Scientist: The starting design is a 124-residue nanobody, numbered sequentially, against an HTH cro/C1-type domain-containing protein from Mycobacteriaceae.

Target: MGIDLFPGITKPTSRDRLGIELADEQLGMIFGMRRVRQECGLSISEVAEAMKVDPAQVSRLESGATNPTMATLRRYAKAVGAVFRVQVRHWQDEQTRMVKRSVEAWESRDEAPSSAEVVSPEFHLKQISAPR

Starting nanobody: QVKLEESGGGLVQAGGSLRLSCAASERGVDIELLAWFRQAPGAEREFVAVITRDGSVTYYADSVKGRFTISRDNAKVTVYLQMNNLKREDTAVYFCAVQAGELIGGRRYKIYYWGQGTQVTVSS

Folding the sequences together gives this model.
Amino acid sequence: MGIDLFPGITKPTSRDRLGIELADEQLGMIFGMRRVRQECGLSISEVAEAMKVDPAQVSRLESGATNPTMATLRRYAKAVGAVFRVQVRHWQDEQTRMVKRSVEAWESRDEAPSSAEVVSPEFHLKQISAPR
Amino acid sequence: QVKLEESGGGLVQAGGSLRLSCAASERGVDIELLAWFRQAPGAEREFVAVITRDGSVTYYADSVKGRFTISRDNAKVTVYLQMNNLKREDTAVYFCAVQAGELIGGRRYKIYYWGQGTQVTVSS
């Protein structure tokens, strides 16, 4: 059973998907910084101490369930030693880039035409792979 | 599942025009891209043109830019390939193709569907 990402829309457009993609990018930044904390061996308590906040606040931030300010994200990144870089493009320019990448994936497949195939999963912030 | 039916192929003289059509049934799937590919005898399958479901983006192989136009029908899921100024090297089997997103087990996957192909032959 899947989650209906586009309630009330039977045929979502590329624009309709933009909101989901932006949310995924936001979560990816948070989870990426959490991974840096974990790889460096820093505890939630150590990060909370560096940020001068309650450990529960750090735990909630790392869960992705809050909507932190950019200032909070920068303070967290500094506390764990994480660096992030941001690129911003118009959604149509990004869509064009994604279309080109999809074509490249289509061209690189070695199966003969005439059948359905399952390919790589949609972009996601976790390492989730499509069955083959 | 998507079912694709191509039509419009045939024999045409060099310099002529041909319009391919592909009707896509999309019951239960979320079609994202509609495309045309072609395969000449003894060659690998090559990309020709692609259009997003809403028509907002088109993209063409360099070999067909300015001569081929991909379009879609606003009222139904049908994609067209208008081929003008045809050349001998355009001779190939042309395949309609669709990229769809589907939720399987709570995960979203990209699934590619292909038609059976329609022959286009350009005579000198």
């Amino acid at each position: 059973m899947g989650i209906d990402l586009f309630p009330g829309i039977t045929k979502p457009t590329s624009r309709d998907r933009l909101g989901i993609e932006l949310a995924d990018e936001q979560l990816g930044m948070i989870f990426g910084m959490r991974r840096v904390r974990q790889e460096c061996g820093l505890s939630i308590s150590e990060v909370a101490e560096a940020m001068k906040v309650d450990p529960a606040q750090v735990s909630r931030l790392e869960s992705g369930a809050t909507n932190p300010t950019m200032a909070t994200l920068r303070r967290y990144a500094k506390a764990v030693g994480a660096v992030f870089r941001v690129q911003v493009r118009h959604w149509q320019d990004e869509q064009t880039r994604m279309v080109k990448r999809s074509v490249e994936a289509w061209e690189s497949r070695d199966e003969a035409p005439s059948s359905a195939e399952v390919v790589s999963p949609e972009f996601h912030l976790k390492q989730i792979s499509a069955p083959r | 599942q998507v079912k694709l039916e191509e039509s419009g192929g045939g024999l045409v003289q060099a310099g002529g025009s041909l319009r391919l059509s592909c009707a896509a049934s999309e019951r239960g799937v979320d079609i994202e891209l509609l495309a045309w590919f072609r395969q000449a005898p003894g060659a690998e399958r090559e990309f020709v043109a692609v259009i997003t479901r809403d028509g907002s983006v088109t993209y063409y192989a360099d070999s067909v830019k300015g001569r081929f136009t991909i379009s879609r029908d606003n009222a139904k899921v049908t994609v067209y390939l208008q081929m003008n100024n045809l050349k001998r090297e355009d001779t190939a089997v042309y395949f309609c193709a669709v990229q769809a997103g589907e939720l399987i087990g709570g995960r979203r996957y990209k699934i590619y569907y292909w038609g059976q192909g329609t022959q286009v032959t350009v005579s000198s």

How does it sit?

Colleague: All structures and binding effects here are computed, not measured. The binder's Leu33, Ala35, Phe37, Ala97, Gln99, Tyr112 and Trp114 surround the target's helical Trp106. CDR2 lies along the same helix, while CDR3 reaches the target's loop around Val118.

Scientist: Binder Ser56, in CDR2, hydrogen-bonds to target Gln95, and Ile111, in CDR3, rests on target Ala116 and Val118. Does Ser56Asn/Ile111Tyr weaken binding?

Colleague: No, predicted binding looks unaffected. The variant has no reliable pose to interpret, and the starting design remains our reference.

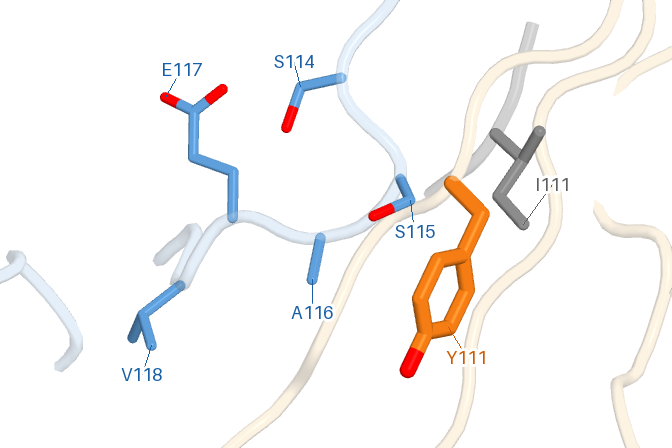
Ile111Tyr near target Ala116 and Val118, with the old side chain gray, the new one orange and target residues blue. In every panel, a dashed line is a polar contact in that particular model; only those that persist from model to model count as bonds in the text.

Scientist: In CDR3, Arg107 has no stable partner and Tyr109 touches target Val118. What happens with Arg107Lys/Tyr109Arg?

Colleague: Predicted binding stays put. Neither new residue makes a lasting contact, and the shifted binder loses its Tyr112 contact with target Val119. Those loop contacts may contribute little.

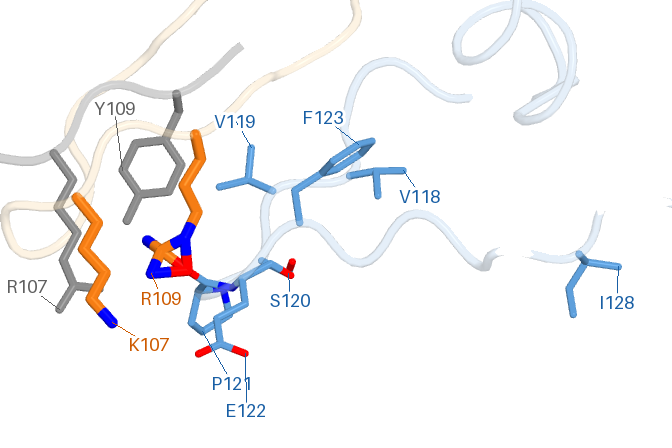
Arg107Lys/Tyr109Arg near target Val118 and Val119.

Scientist: CDR2's Asp54 touches target Thr13, and Tyr59 lies against target Lys100. Would Asp54His/Tyr59Asp bind weaker or stronger?

Colleague: Weaker, by prediction, with no dependable pose. Aspartate might complement lysine's charge, but perhaps cannot replace a ring lying along its hydrocarbon stem. Either mutation could be responsible.

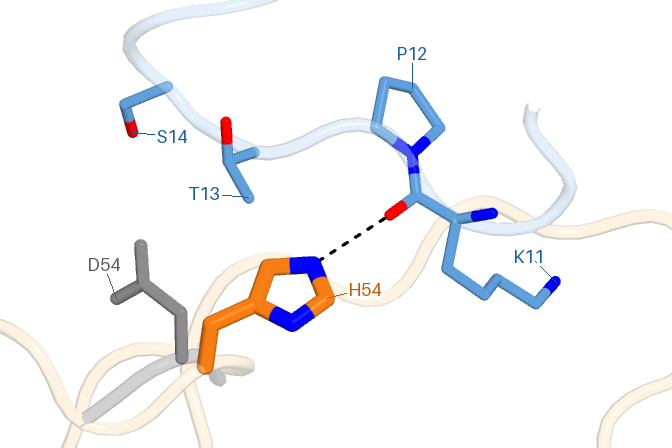
Asp54His near target Lys11 and Thr13.

Scientist: CDR1's Asp30 forms a salt bridge with target Arg17. CDR2's Arg53 touches target Lys11, and CDR3's Arg108 sits near Arg17. Say whether Asp30Phe/Arg53Trp/Arg108His raises binding.

Colleague: It does in the prediction, and this becomes the reference. In a shifted pose, Phe30 meets target Ile20, and Trp53 meets Thr13 and Arg17. His108 touches target Ile20 and hydrogen-bonds to Glu21 and, through backbone, Asp24. Binder Arg107 gains a salt bridge to that Asp24. Less positive-to-positive repulsion and more ring packing probably outweigh the lost bridge, though no single mutation can take credit.

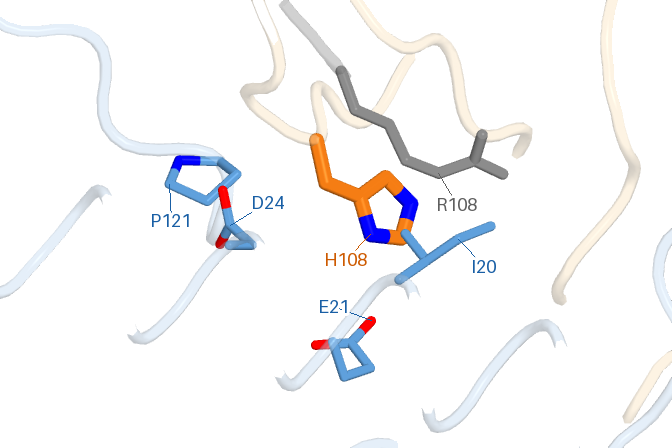
Arg108His near target Ile20, Glu21 and Asp24, with the old binder laid onto the new pose.

Scientist: Phe30 now touches target Ile20, Leu33 in CDR1 sits against target Trp106, and Val98 in CDR3 grazes it. Does Phe30Glu/Leu33Arg/Val98Leu hold on more tightly?

Colleague: Seemingly not; its predicted grip loosens greatly, and no trustworthy pose emerges. Putting charges at two hydrophobic contacts is a plausible cause.

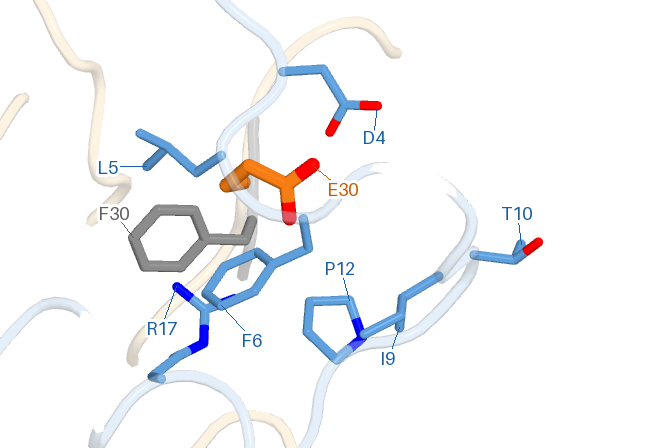
Phe30Glu near target Leu5, Phe6 and Arg17.

Scientist: CDR3's Tyr112 contacts target Trp106 and His124. Would Tyr112Arg strengthen the grip?

Colleague: No, it weakens the modelled grip. Arg112 still touches Trp106 and gains a salt bridge to target Glu117, but approaches the target's positive Arg109. The pose shifts, and binder Arg107 loses target Asp24 and Leu27. Those costs may exceed the local gain.

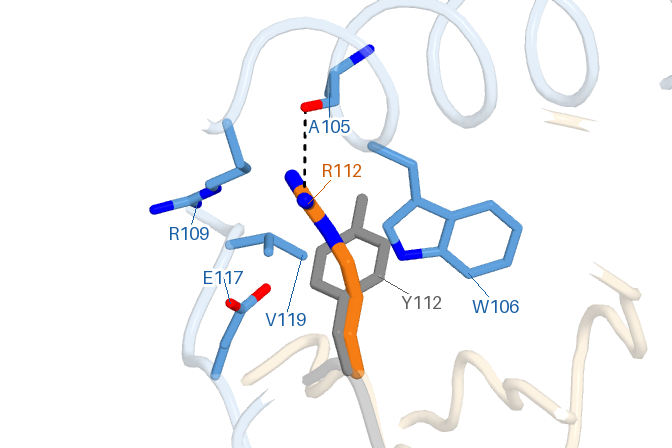
Tyr112Arg near target Trp106, Arg109 and Glu117, with the old binder laid onto the new pose.

Scientist: Within CDR3, Gln99 hydrogen-bonds to target Ser102 and, like Tyr112, touches Trp106. Arg107 contacts target Asp24, Leu27 and Phe31. Does Gln99His/Arg107Lys/Tyr112Asn weaken binding?

Colleague: Yes, the predicted loss is large, with no credible pose. Disturbing the Trp106 cluster and the Asp24 patch together may be too much.

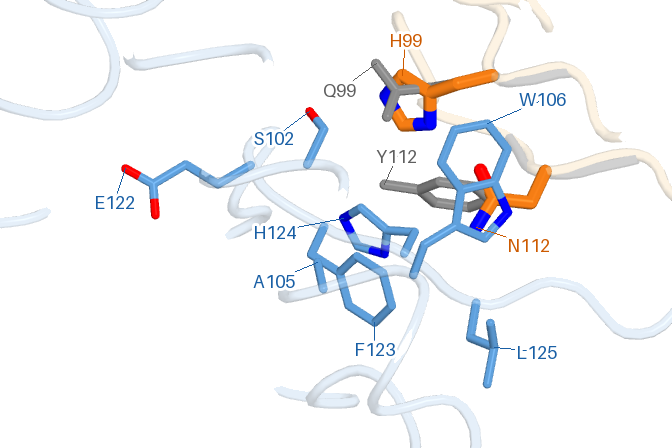
Gln99His/Tyr112Asn near target Ser102 and Trp106, with the variant laid onto the earlier pose.

Scientist: CDR1's Glu26 has no consistent contact, while His108 engages target Ile20, Glu21 and Asp24. What happens with Glu26Leu/His108Lys?

Colleague: Predicted binding decreases. Leu26 reaches target Ile3 and Lys108 pairs with Glu21, but position 108's other contacts disappear, as do binder Arg107's with target Asp24 and Leu27. One new charge pair apparently cannot replace that network.

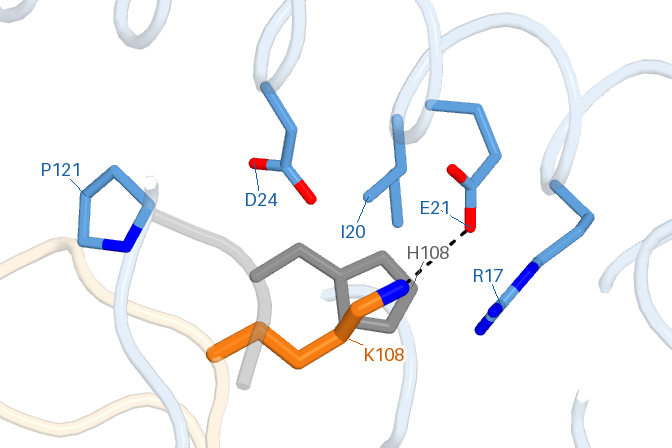
His108Lys near target Ile20, Glu21 and Asp24.

Scientist: CDR3's Ala97 and Tyr112 both border target Trp106. Would Ala97Tyr/Tyr112Val bind weaker or stronger?

Colleague: Probably neither; the predictions are roughly equal. Tyr97 contacts Trp106, and Val112 forms a backbone hydrogen bond with target Ser115. As the binder shifts, its Phe47 gains Trp106 while Leu33 and Ala35 lose it. This looks like an even trade, so the reference stands.

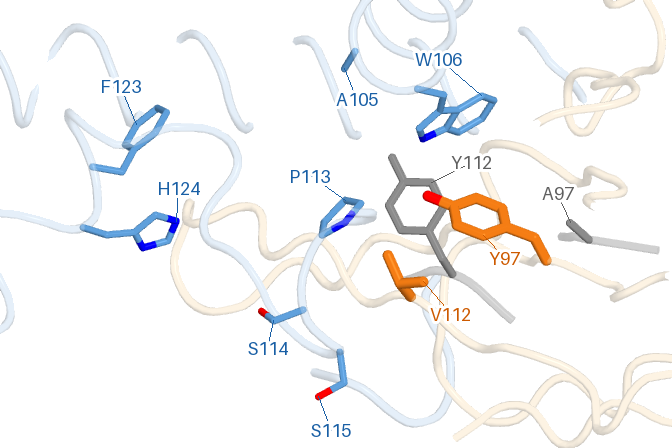
Ala97Tyr/Tyr112Val near target Trp106 and Ser115.

Scientist: Binder Tyr109 only brushes target Val119 and His124. Say whether Tyr109Ile raises binding.

Colleague: It does, computationally, giving a new reference. Ile109 has no steady partner, but the pose changes: binder Phe30 meets target Phe6, and binder Glu32 gains target Leu5 and a salt bridge with Arg17. The benefit seems indirect, perhaps through CDR3's shape; local contacts don't explain it.

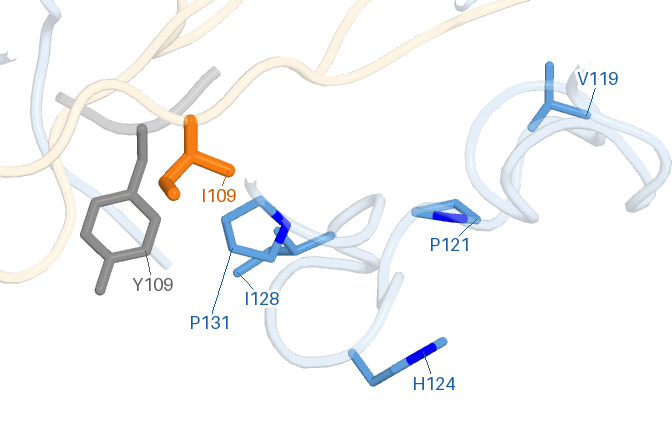
Tyr109Ile near target Val119 and His124.

Scientist: Glu26 remains free, CDR1's Glu32 holds target Leu5 and Arg17, and Arg107 holds target Asp24, Leu27 and Phe31. Does Glu26Gly/Glu32Asn/Arg107Phe hold on more tightly?

Colleague: Seemingly not; predicted binding falls sharply. Gly26 skims target Ile3 and Asp4, Asn32 only hydrogen-bonds to Arg17, and Phe107 finds no stable partner. Binder Leu103 and His108 also leave target Leu5. Removing two salt bridges probably contributes.

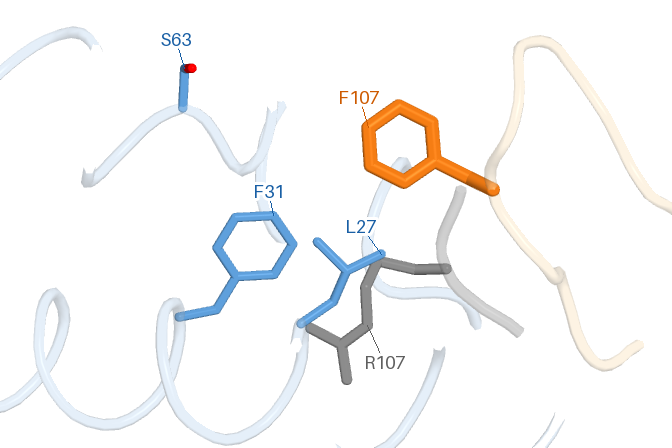
Arg107Phe near target Leu27 and Phe31, with the old binder laid onto the new pose.

Scientist: Leu33 rests on target Trp106, and Arg107 has those same partners. Would Leu33Met/Arg107Phe strengthen the grip?

Colleague: No, the computed grip weakens. Met33 keeps Trp106 and adds target Val99 and Ser102, but Phe107 again lacks a partner, and binder Glu32 and Gln99 lose their polar contacts. Phenylalanine is the shared suspect, since it cannot supply arginine's charge, although neither variant isolates it.

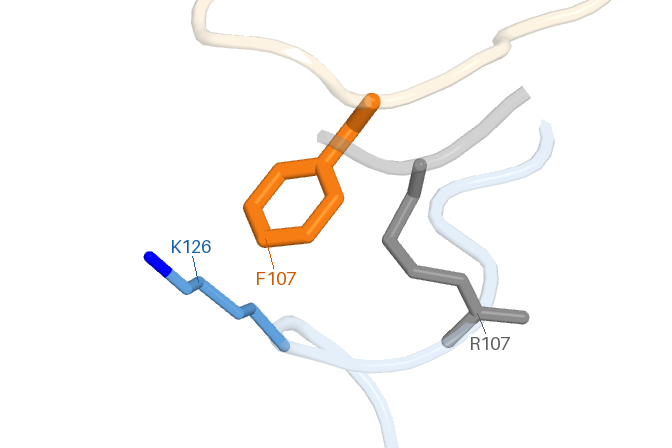
Arg107Phe near target Lys126, with the old binder laid onto the new pose.

Scientist: In CDR3, Leu103 touches target Ile3 and Leu5, with a backbone hydrogen bond to Ile3. Tyr113 touches target Ala116. Does Leu103Lys/Tyr113Lys weaken binding?

Colleague: Yes, greatly in the prediction, leaving no convincing pose. Both nonpolar contacts likely suit lysine poorly, because burying a charge means stripping away its water.

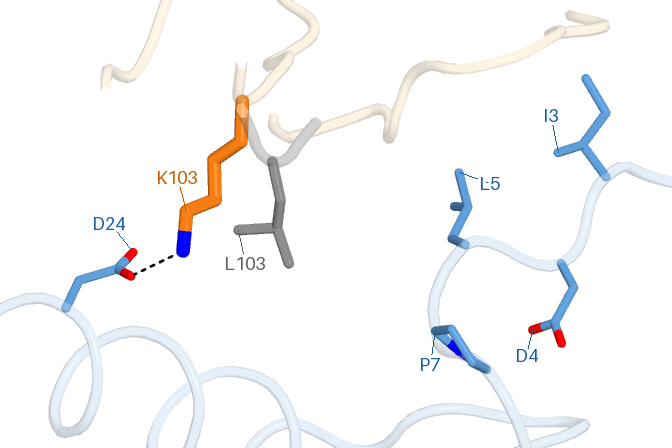
Leu103Lys near target Ile3, Leu5 and Pro7.

Scientist: Phe30 nestles among target Leu5, Phe6 and Pro12, while Glu32 holds Leu5 and Arg17. What happens with Phe30Ser/Glu32Asp?

Colleague: Predicted binding decreases steeply. Ser30 makes no lasting contact, and Asp32 scarcely reaches Arg17. Binder Leu103 loses its backbone bond and Arg107 its salt bridge. The shorter side chains probably leave the target's N-terminal loop unsupported.

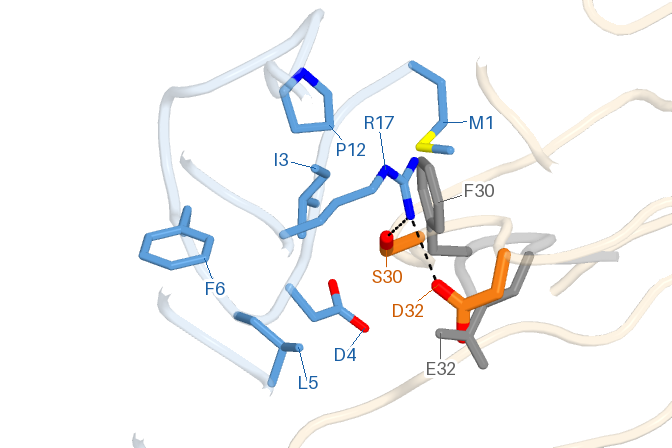
Phe30Ser/Glu32Asp near target Leu5, Phe6, Pro12 and Arg17.

Scientist: Neither Glu26 nor Ile111 has a steady target contact now. Would Glu26Gly/Ile111Lys bind weaker or stronger?

Colleague: Stronger, the prediction says, and it becomes the reference. Gly26 stays free, and Lys111 just grazes target Glu117. A more positive binder may suit nearby acidic residues, but the contacts explain little. It also suggests Glu26Gly wasn't behind the earlier loss.

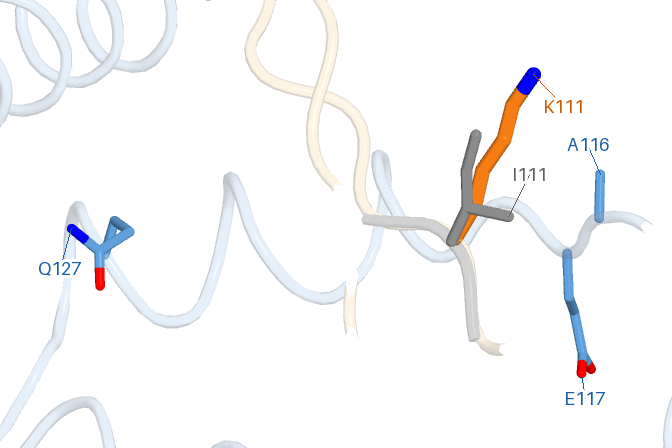
Ile111Lys near target Ala116 and Glu117.

Scientist: Leu33 touches target Trp106, CDR2's Val50 touches target Val99 and Val103, and Tyr113 touches target Ser115. Say whether Leu33Tyr/Val50Leu/Tyr113Pro raises binding.

Colleague: It doesn't; predicted binding is far lower, and the pose is uncertain. Larger side chains may crowd the helix, while proline may distort CDR3's base.

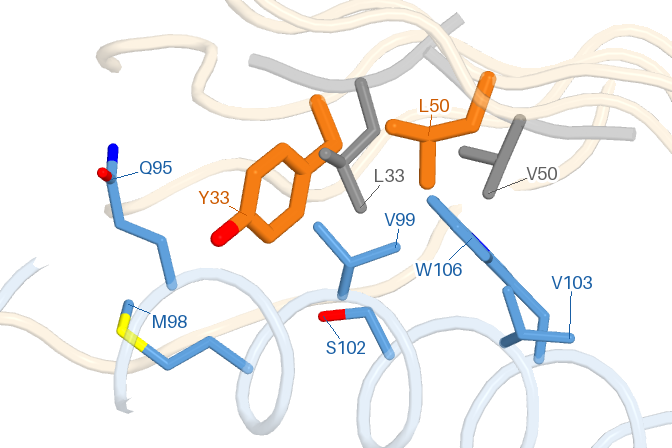
Leu33Tyr/Val50Leu near target Val99, Val103 and Trp106.

Scientist: Glu32 still touches target Leu5 and pairs with Arg17. Does Glu32Asp alone hold on more tightly?

Colleague: Seemingly not; its modelled grip loosens. Asp32 keeps the salt bridge but loses Leu5, and in the shifted pose binder Leu103 lets go of target Ile3. Glutamate's extra methylene probably lets it reach both partners, so charge alone isn't enough.

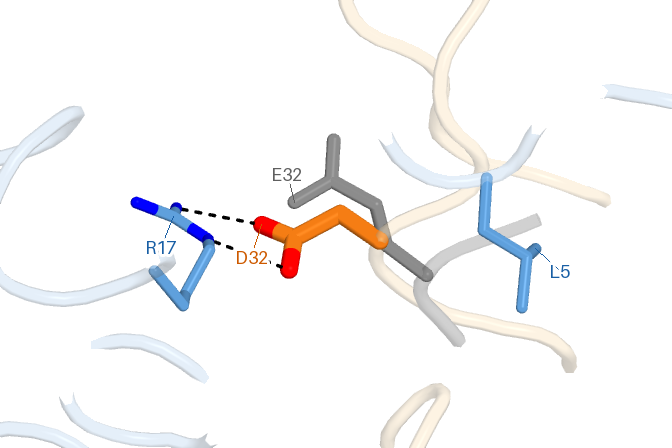
Glu32Asp near target Leu5 and Arg17.

Scientist: Phe30 contacts target Leu5, Phe6 and Pro12; Trp53 contacts Arg17; and His108 contacts Leu5 and Asp24. Would Phe30Asp/Trp53Arg/His108Arg strengthen the grip?

Colleague: No, restoring these starting residues greatly weakens the predicted grip. Asp30 regains target Arg17, but Arg53 has no stable partner and Arg108 again approaches Arg17's like charge. Binder Glu32 loses both its partners. This supports the three rings as a group.

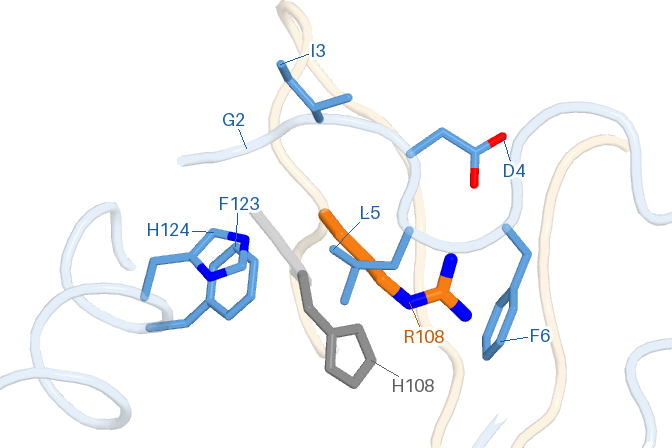
His108Arg near target Ile3, Leu5 and Phe6.

Scientist: Which design is best overall?

Colleague: The one carrying Glu26Gly/Asp30Phe/Arg53Trp/Arg108His/Tyr109Ile/Ile111Lys. Its predicted binding is far better than the starting design's, with moderate confidence in the interface.

Final nanobody: QVKLEESGGGLVQAGGSLRLSCAASGRGVFIELLAWFRQAPGAEREFVAVITWDGSVTYYADSVKGRFTISRDNAKVTVYLQMNNLKREDTAVYFCAVQAGELIGGRHIKKYYWGQGTQVTVSS

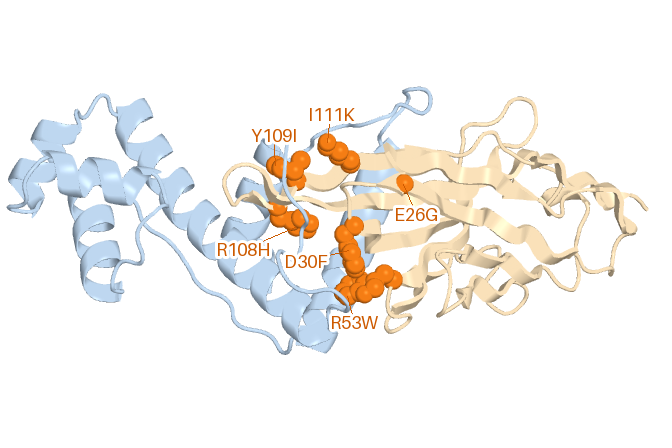
The final complex, with the target pale blue, the binder pale orange and side chains that differ from the start as orange spheres.

Scientist: What does this target want from a binder?

Colleague: The predictions favor covering two regions. On the helix bearing target Trp106, they favor a mostly hydrophobic surface, including binder Leu33, Phe37, Phe47, Val50, Tyr59, Tyr112 and Trp114, with Gln99 hydrogen-bonding to target Ser102.

Toward the target's N-terminus, they favor hydrophobic Phe30 and Leu103 against the loop around Leu5, Trp53 against Arg17, and Glu32 long enough to reach both. His108 lies by target Asp24, and Arg107 against Leu27 and Phe31. At the margin, isoleucine is favored at binder position 109, as is Gly26 together with Lys111.

They disfavor charges at hydrophobic contacts, positive residues facing the target's positive ones, shortening Glu32, and gaining a salt bridge at the expense of surrounding packing. Most mutations come in groups, so most single-position preferences remain inferences.